# Side-chain substitutions in an antibody Fv directed at a viral tail protein

The target is a tail protein from a viral metagenome, possibly a single domain of it. The site is a surface of strands and adjoining loops that mixes aromatic and charged side chains. All structures and binding outcomes here are predictions drawn from computer models, not measurements.

Target: MVKSVERRYGWETTSFRNKEGVLHNTRGPAIKTDYGGGQWDRTWYASGLRHRAGGPAEENSDGRQWWYTHGKLHRTDGPAVTFPEGNAVGHQFWIDGVPYTKEAFDLQAALMNLQIA

Starting Fv: VH: DVQLQESGPSLVKPSQTLSLTCSVTGDYIGSPPWSWIRKFPGNRLEYMGYVVSKRNKFYNPSLKSRISITRDTSKNQYYLDLNSVTTEDTATYYCANFFLEYWGQGTLVTVSA VL: DIVLTQSPATLSVTPGNSVSLSCRASQSVGKYLHWYQQKSHESPRLLIKYASTLESGIPSRFSGSGSGTDFTLSINSVETEDFGMYFCQQDETENFTFGGGTKLEIK

A model of the two together, with the target as the first chain:
Amino acid sequence: MVKSVERRYGWETTSFRNKEGVLHNTRGPAIKTDYGGGQWDRTWYASGLRHRAGGPAEENSDGRQWWYTHGKLHRTDGPAVTFPEGNAVGHQFWIDGVPYTKEAFDLQAALMNLQIA
Amino acid sequence: DVQLQESGPSLVKPSQTLSLTCSVTGDYIGSPPWSWIRKFPGNRLEYMGYVVSKRNKFYNPSLKSRISITRDTSKNQYYLDLNSVTTEDTATYYCANFFLEYWGQGTLVTVSA
Amino acid sequence: DIVLTQSPATLSVTPGNSVSLSCRASQSVGKYLHWYQQKSHESPRLLIKYASTLESGIPSRFSGSGSGTDFTLSINSVETEDFGMYFCQQDETENFTFGGGTKLEIK
Repeated sequence: MVKSVERRYGWETTSFRNKEGVLHNTRGPAIKTDYGGGQWDRTWYASGLRHRAGGPAEENSDGRQWWYTHGKLHRTDGPAVTFPEGNAVGHQFWIDGVPYTKEAFDLQAALMNLQIA
Repeated sequence: DVQLQESGPSLVKPSQTLSLTCSVTGDYIGSPPWSWIRKFPGNRLEYMGYVVSKRNKFYNPSLKSRISITRDTSKNQYYLDLNSVTTEDTATYYCANFFLEYWGQGTLVTVSA
Repeated sequence: DIVLTQSPATLSVTPGNSVSLSCRASQSVGKYLHWYQQKSHESPRLLIKYASTLESGIPSRFSGSGSGTDFTLSINSVETEDFGMYFCQQDETENFTFGGGTKLEIK
């Protein structure tokens, strides 16, 4: 794992890469930026693909949360795409990169969760 | 698939405020920063500035007293306001992400009496 | 402000020939120099980032070199779709600046 820290414009960006030179970190975000003033973003990667088990793979200080598994928007226990301040109009439901209506999501997620269990 | 689209008036009178909107799809505008650029007649490009948040932004010093860049994350839009325009502000205006990898198609704004 | 000076202002070339475009910075920008192409009625297109890294989807006949103050964009065997304006841009500082451009035109 190769850690890099870059400081530009008064910001600090930390990144982690594997030996192939792609973003990768199994212990935390693979790339994160602190903009100062309490503003930040973080993104999780596994072998160059956005990915995080048990949490959003992209998040920021404003409350943006986007869930990915192996580079695809994916979440079976809720919306994979959420926006700050609980803006329900912007929430989106995705399984394995395929978008769903709320109703279709509830049926599909229940079936998949039963199969996994 | 990040897409940006500028919208606003194509004609503005001198001394008025030029106001443009950038609508972004395929990414969230809160992070990383998002930019405005303009291209004058004669192919001169000028970086105008960026916005991250209310307190975290940059304005080109040549425009500092006249420019405001703001955002509305609920609409996934950010905005350019340029006050007290003159004919020298006639240009094609572009929105782009911070690293200028994705550009809107540009909108020509003419400042004329 | 960091001034980027591009030369030549206009470069006439017969398709199939190779060309080099120059960008010189008034002070060091390290590797933070990027190259764009802009064709008539189109938006700028990123070609090269960080002086020498080819952007995804850009033909390999494009290459960039240099660091600090002197930078070169090379086009090996120019094709007809390559004609248009070329700009360098620096983001070493947050007040990004662009070069004046080089027009690549058919001879």

Residues are numbered sequentially along each chain. Binder residues are marked VH or VL, and their contact partners belong to the target. Each trial is compared with the baseline, the best design up to that point.

## The heavy-chain loops and their neighbours

Trial 1 combines VH S31->D, Y50->G and N56->G. In CDR-H1, S31 lies against target Y35 and D41; in CDR-H2, Y50 rests on W11 and N56 hydrogen-bonds to the Y35 backbone. The takeaway is that predicted binding deteriorates. The pose changes, VH D31 only grazes target G97 and P99, and neither glycine holds a contact. Lost packing and an acid introduced near target D41 may both contribute.

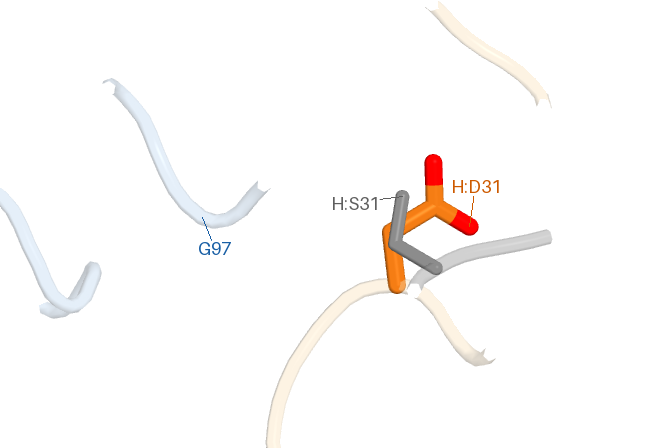
VH S31->D near target G97, with the old binder laid onto the new pose, the old side chain gray, the new one orange and the target blue. Throughout, dashed lines are the polar contacts of just the one model drawn; the discussion ignores those that don't recur across predictions.

Trial 2 makes VH G30->A and S31->Y with VL Y32->L and T93->S. VH G30 brushes target N60 and D62, and VH S31 meets Y35 and D41. VL Y32 hydrogen-bonds to E6 and lies along R8, while VL T93 skims Y9. Predicted binding goes sharply down, and the model cannot place the variant reliably. Leucine cannot supply the hydrogen bond to E6, one of several possible causes.

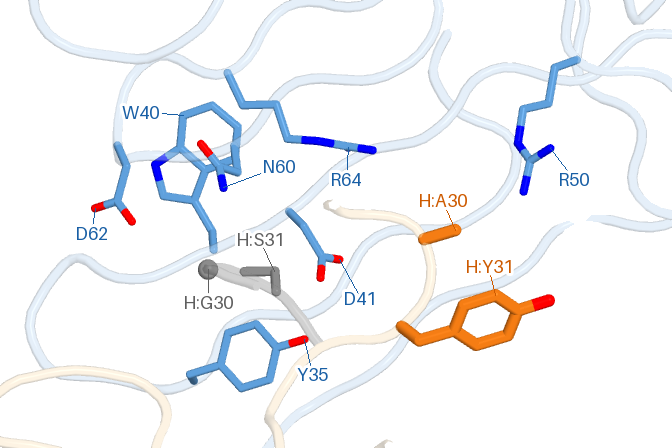
VH S31->Y and G30->A laid onto the earlier pose, near target Y35, D41, N60 and D62.

Trial 3 introduces VH G26->F, D27->P and N56->E. G26 has no stable partner, D27 forms a salt bridge with target R64, and N56 bonds to the Y35 backbone. The variant is predicted to bind tighter and becomes the baseline. In a shifted pose, VH F26 covers target Q92, W94 and P99, VH P27 meets W94, and VH E56 lies on G36. VH S31 trades packing on D41 for a hydrogen bond to N60. New nonpolar contact may outweigh the lost polar bonds, though no substitution can be credited alone.

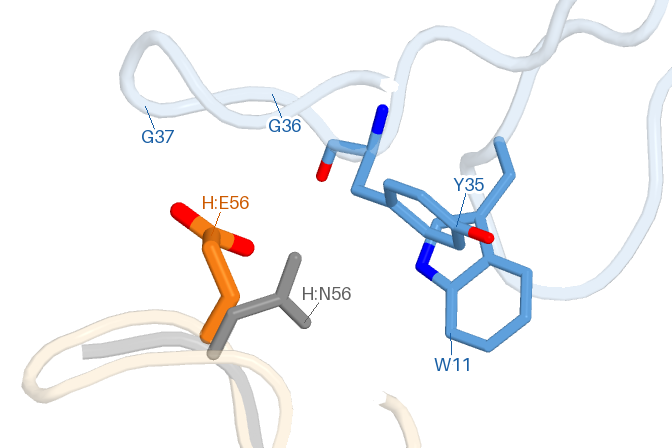
VH N56->E with target W11, Y35, G36 and G37.

Trial 4 tests VH F26->Y and P33->V with VL D91->V. VH F26 covers target Q92, W94 and P99, and VH P33 sits on W11 and Y35. VL D91, in CDR-L3, makes a salt bridge with R8 and backbone hydrogen bonds with R8 and Y9. The outcome is a large predicted loss of binding, with no dependable pose. Removing the charge that pairs with R8 is a plausible contributor.

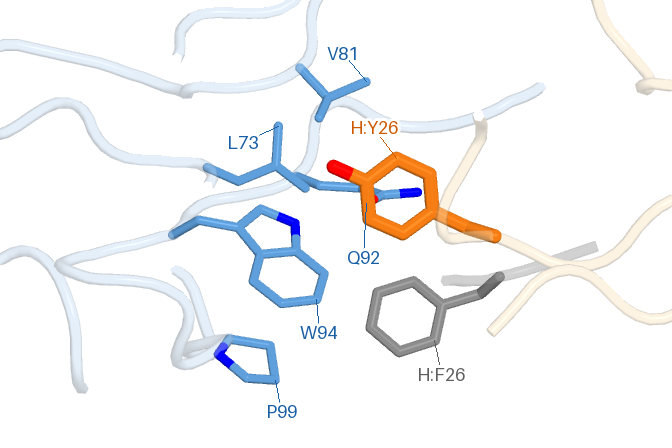
VH F26->Y laid onto the earlier pose, near target Q92, W94 and P99.

Trial 5 makes VH I29->T, V52->I, F58->Y and F99->P. I29 has a backbone hydrogen bond with target W66 and touches F83, and V52 contacts W11, Y35 and Q39. F58 has no partner, and F99 grazes R8. Predicted affinity improves, and all four are carried forward. VH I52 keeps valine's partners and may fill the space between them better. VH T29 only brushes target W66 and Y68, VH Y58 and P99 make no lasting contact, and VH E56 now also reaches G37.

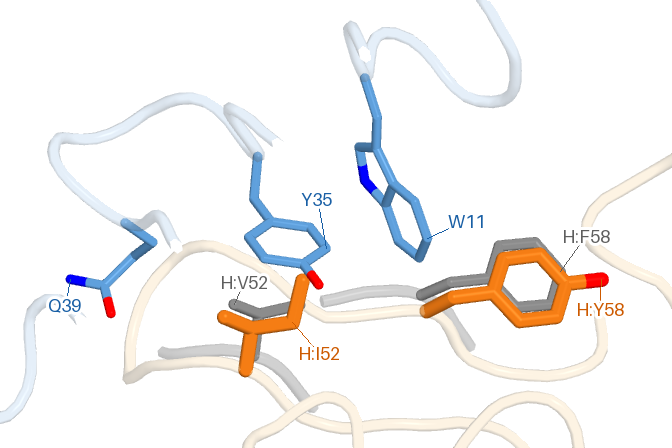
VH V52->I and F58->Y with target W11, Y35 and Q39.

Trial 6 combines VH G30->F, I52->V and S53->Y. G30 lightly touches target R64 and W66, I52 spans W11, Y35 and Q39, and S53 rests on Q39. The predicted verdict is unfavorable. VH Y53 reaches target Y35, Q39, N60 and D62 and hydrogen-bonds to D41, while VH F30 just brushes W66. However, VH V52 loses Q39, VH P33 loses Y35, and VH E56 loses G36 and G37. The large ring may gain its contacts by displacing its neighbours.

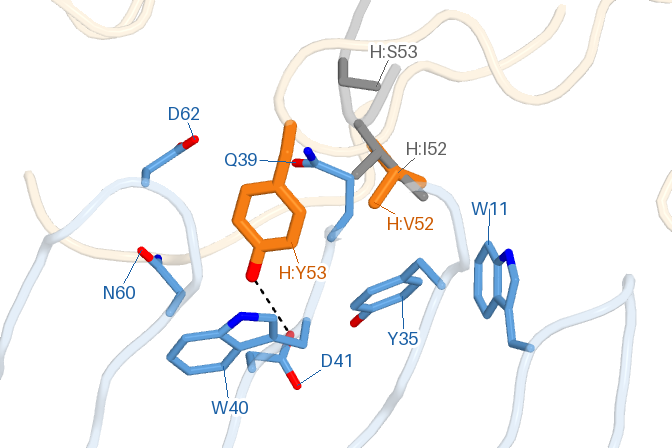
VH S53->Y and I52->V with target W11, Y35, Q39, D41, N60 and D62.

## The two flanks of the interface

Trial 7 changes only VH F26->H, replacing the ring that covers target Q92, W94 and P99. Here predicted binding holds about steady, and the baseline keeps phenylalanine. Histidine makes no persistent contact, which suggests that this packing is dispensable.

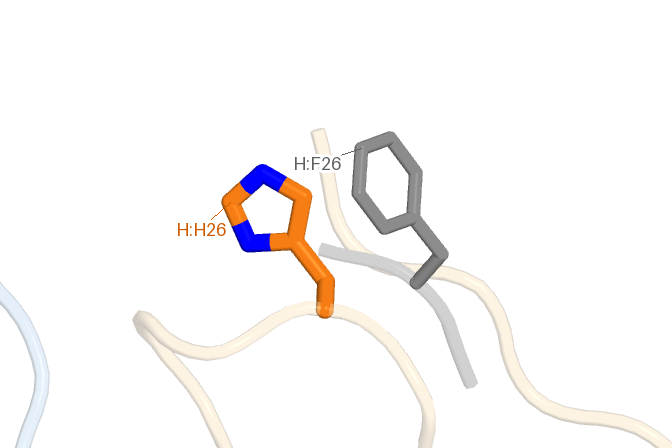
VH F26->H with the old binder laid onto the new pose and no target residue close enough to draw.

Trial 8 makes VL F96->M in CDR-L3, where phenylalanine only skims target Y9. Predicted binding goes up, and methionine joins the baseline. It settles against Y9, perhaps because its flexible chain fits where a rigid ring cannot. Elsewhere, the VH framework residue N76 gains a hydrogen bond to target N87, and VH R71 is no longer close to the like-charged target R64.

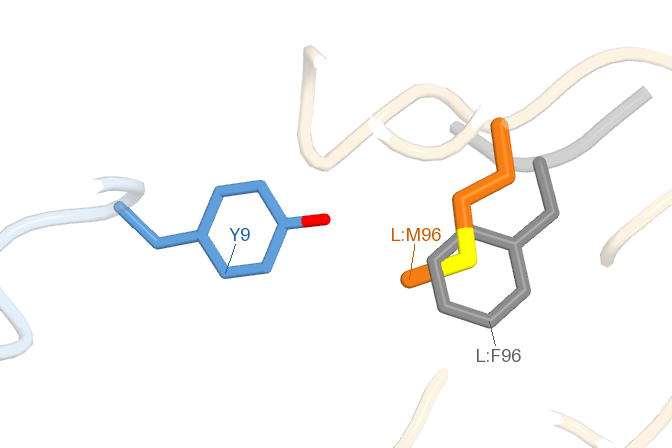
VL F96->M with target Y9.

Trial 9 introduces VH G30->L, S31->V, P33->L and S53->Q. G30 grazes target W66, S31 hydrogen-bonds to N60, P33 sits on W11 and Y35, and S53 rests on Q39. The variant is predicted to bind far more weakly than the baseline. VH L30 gains a backbone hydrogen bond with E58 and VH Q53 a hydrogen bond to S61, but VH V31 loses N60 and VH L33 loses Y35. VH Y28 also leaves target F83 and V89, so the added bulk may unseat CDR-H1.

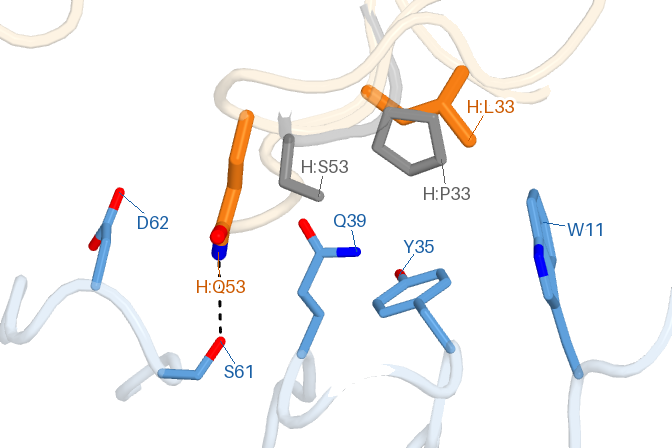
VH S53->Q and P33->L with target W11, Y35, Q39, S61 and D62.

Trial 10 isolates VL D91->Y, at the aspartate that pairs with target R8 and bonds through the backbone with R8 and Y9. The outcome is a large loss of predicted binding. Tyrosine retains only the bond to Y9, and the pose shifts, pulling VH F26 off target W94 and P99 and VH Y28 off F83. The salt bridge probably helps orient the whole Fv.

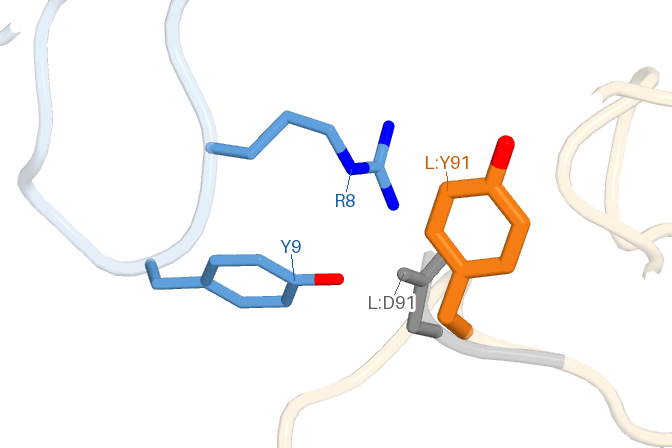
VL D91->Y with target R8 and Y9.

## The surface around target W11, Y35 and Q39

Trial 11 combines VH S53->G and F98->I with VL E92->L. VH S53 rests on target Q39, VH F98 in CDR-H3 contacts Y9 and W11, and VL E92 brushes R8 and Y9. Predicted affinity worsens greatly. VH I98 keeps W11 but loses Y9, VH G53 scarcely reaches Q39, and VL L92 stays peripheral. A broad ring may bridge the two target aromatics better than isoleucine does, though the effects are not separated.

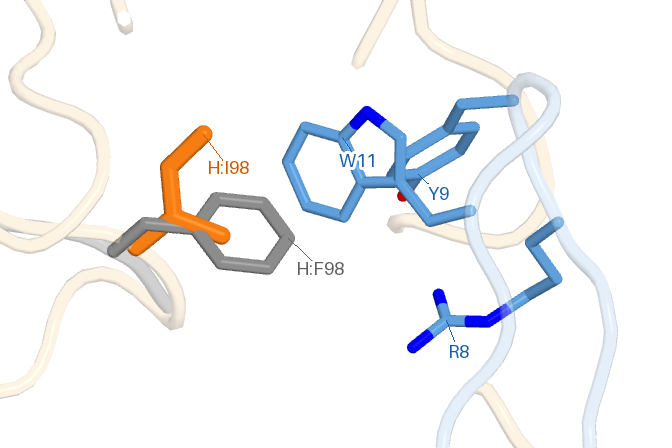
VH F98->I with target R8, Y9 and W11.

Trial 12 makes VH F26->A, S31->N and Y50->I. F26 lies on target W94 and P99, S31 bonds to N60, and Y50 rests on W11. The predicted verdict is strongly unfavorable, and no reliable pose emerges. Because histidine is tolerated at VH 26, the other two substitutions are likelier causes, although alanine is not tested alone.

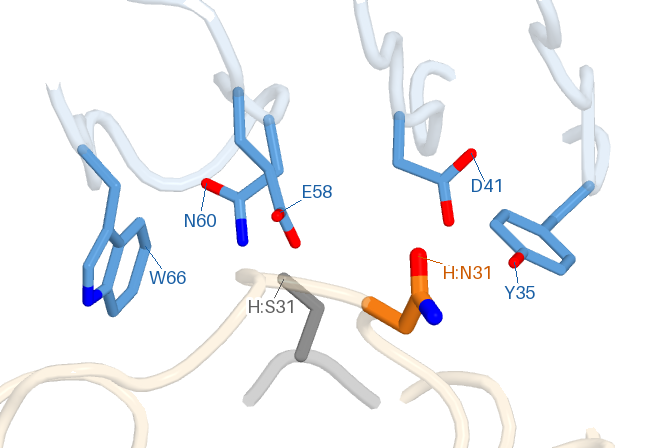
VH S31->N with target Y35, D41, E58, N60 and W66.

Trial 13 tests VH S53->A, removing the hydroxyl from the serine beside target Q39. The takeaway is that predicted binding deteriorates severely. Alanine still touches Q39. Farther away, VH Y28 loses target V89, and VH N76 exchanges its hydrogen bond to N87 for packing on F83. The local contacts do not explain so large an effect.

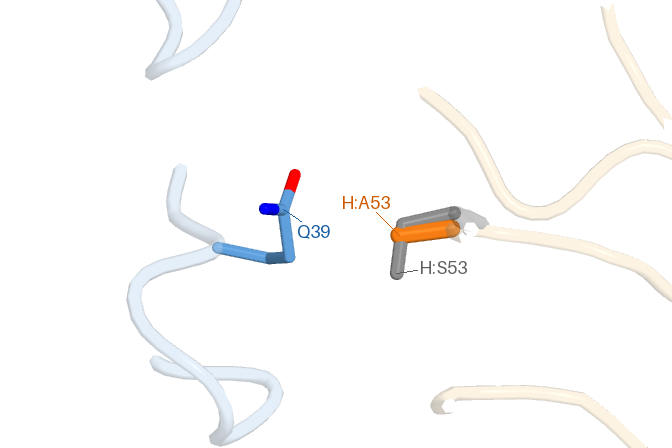
VH S53->A with target Q39.

Trial 14 introduces VH G30->N, P33->E, Y50->P and S53->R. G30 grazes target W66, P33 sits on W11 and Y35, Y50 meets W11, and S53 meets Q39. Predicted binding drops steeply, leaving the pose uncertain. A charge against the aromatic patch and a proline in place of the tyrosine ring could each be disruptive.

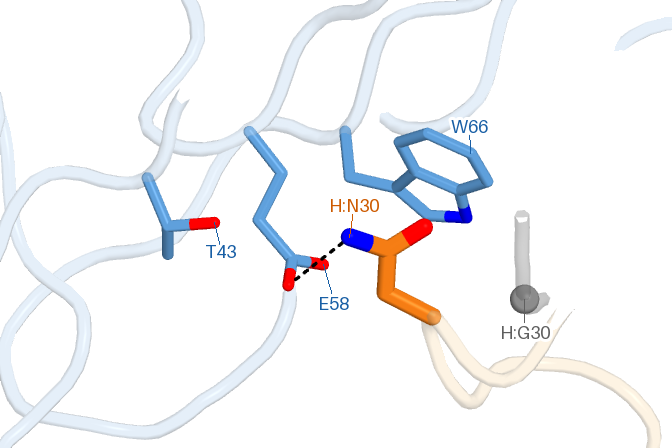
VH G30->N with target T43, E58 and W66.

Trial 15 reverts VH I52->V alone, shortening the side chain that spans target W11, Y35 and Q39. The variant is predicted to bind more weakly than the baseline. Valine keeps Y35 and Q39 but loses W11, while VH Y28 leaves F83 and V89 and VH N76 loses its bond to N87. Isoleucine's extra carbon appears to improve the fit, consistent with trials 5 and 6.

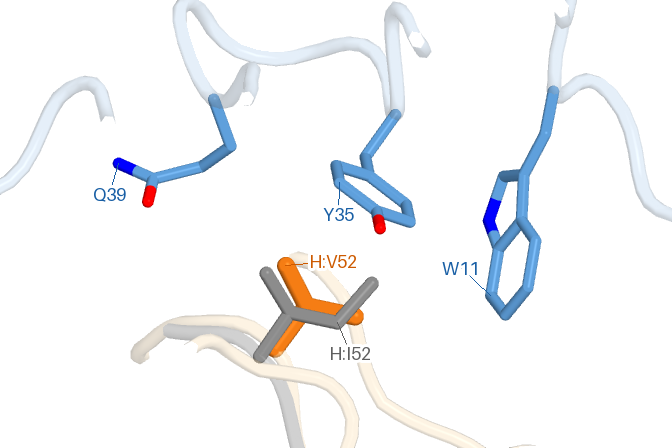
VH I52->V with target W11, Y35 and Q39.

Trial 16 combines VH S31->G, P33->F and I52->A. S31 bonds to target N60, P33 and I52 share W11 and Y35, and I52 also touches Q39. The outcome is a large predicted loss of binding. VH F33 keeps proline's partners and VH G31 gains a backbone hydrogen bond with D41, but the N60 bond disappears and VH A52 loses contact. The larger ring seems unable to compensate.

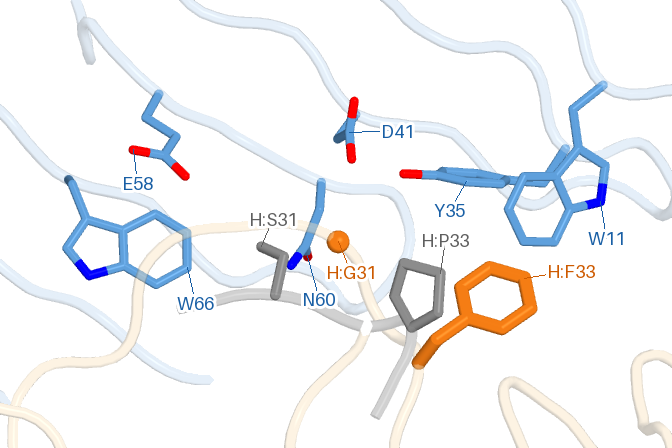
VH P33->F and S31->G with target W11, Y35, D41 and N60.

Trial 17 makes VH P33->G, Y50->I and S53->G with VL Y50->L. The VH residues together cover target W11, Y35 and Q39, while VL Y50 in CDR-L2 only brushes R8. Predicted affinity worsens sharply, and the model finds no convincing placement. The glycines probably both remove packing and loosen the loops.

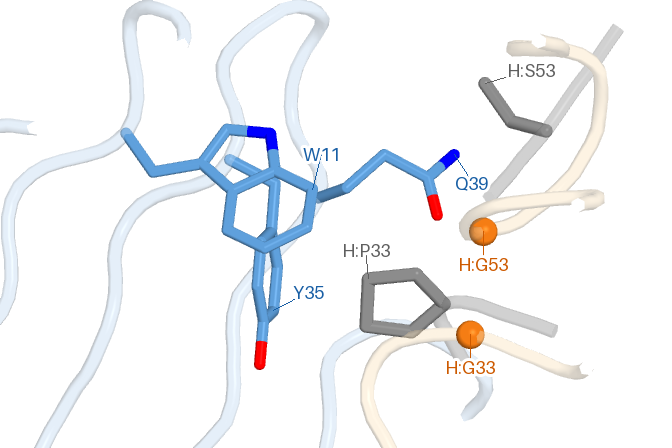
VH P33->G and S53->G with target W11, Y35 and Q39.

Trial 18 tests VH F26->Y, S31->T and I52->V with VL D91->N. VH F26 lies on target W94 and P99, VH S31 bonds to N60, VH I52 spans W11, Y35 and Q39, and VL D91 pairs with R8. The predicted verdict is strongly unfavorable, again without a trustworthy pose. Each change is conservative, but valine at VH 52 is already unfavorable alone, and asparagine lacks the charge for a salt bridge.

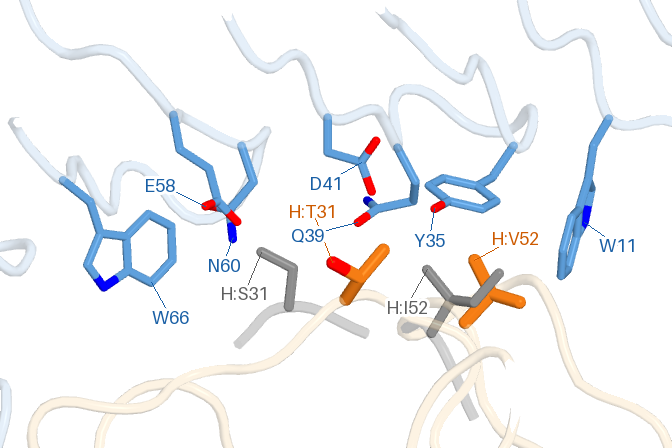
VH I52->V and S31->T laid onto the earlier pose, near target W11, Y35, Q39 and N60.

## The complete interface

The best design comes from trial 8 and carries VH G26->F, D27->P, I29->T, V52->I, N56->E, F58->Y and F99->P with VL F96->M. It is predicted to bind far better than the starting Fv, with a confidently modelled interface.

Final Fv: VH: DVQLQESGPSLVKPSQTLSLTCSVTFPYTGSPPWSWIRKFPGNRLEYMGYVISKREKYYNPSLKSRISITRDTSKNQYYLDLNSVTTEDTATYYCANFPLEYWGQGTLVTVSA VL: DIVLTQSPATLSVTPGNSVSLSCRASQSVGKYLHWYQQKSHESPRLLIKYASTLESGIPSRFSGSGSGTDFTLSINSVETEDFGMYFCQQDETENMTFGGGTKLEIK

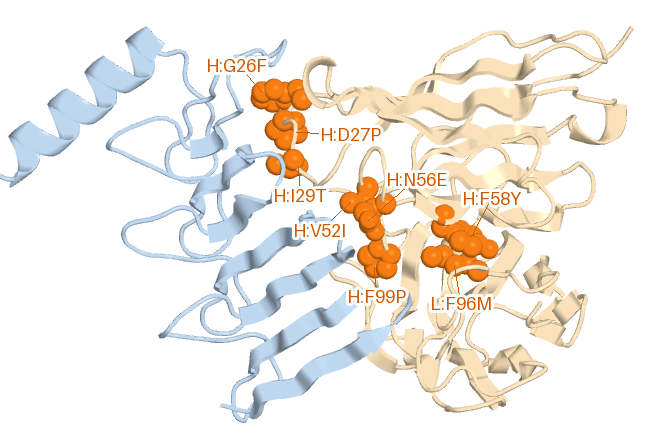
The final complex, with the target pale blue, the binder pale orange and side chains that differ from the start as orange spheres.

The predictions favor close nonpolar packing on target Y9, W11 and Y35. Single substitutions support isoleucine over valine at VH 52 and methionine over phenylalanine at VL 96. Proline at VH 33 and aromatic rings at VH 50 and 98 complete this patch, though they are changed only in combinations.

Around it, the predictions favor aspartate at VL 91 opposite target R8 and serine at VH 53 beside Q39. The model also relies on hydrogen bonds from VL Y32 to E6 and VH S31 to N60, on VH Y28 against F83 and V89, and on a framework salt bridge from VH R71 to D62. VH 26 is more forgiving, accepting histidine as well as phenylalanine.

The changes to avoid, on these predictions, are removing the charge at VL 91, shrinking VH 52, replacing VH S53, and altering several residues around target W11 and Y35 at once. Larger side chains that add local contacts can still weaken predicted binding when established contacts are lost elsewhere.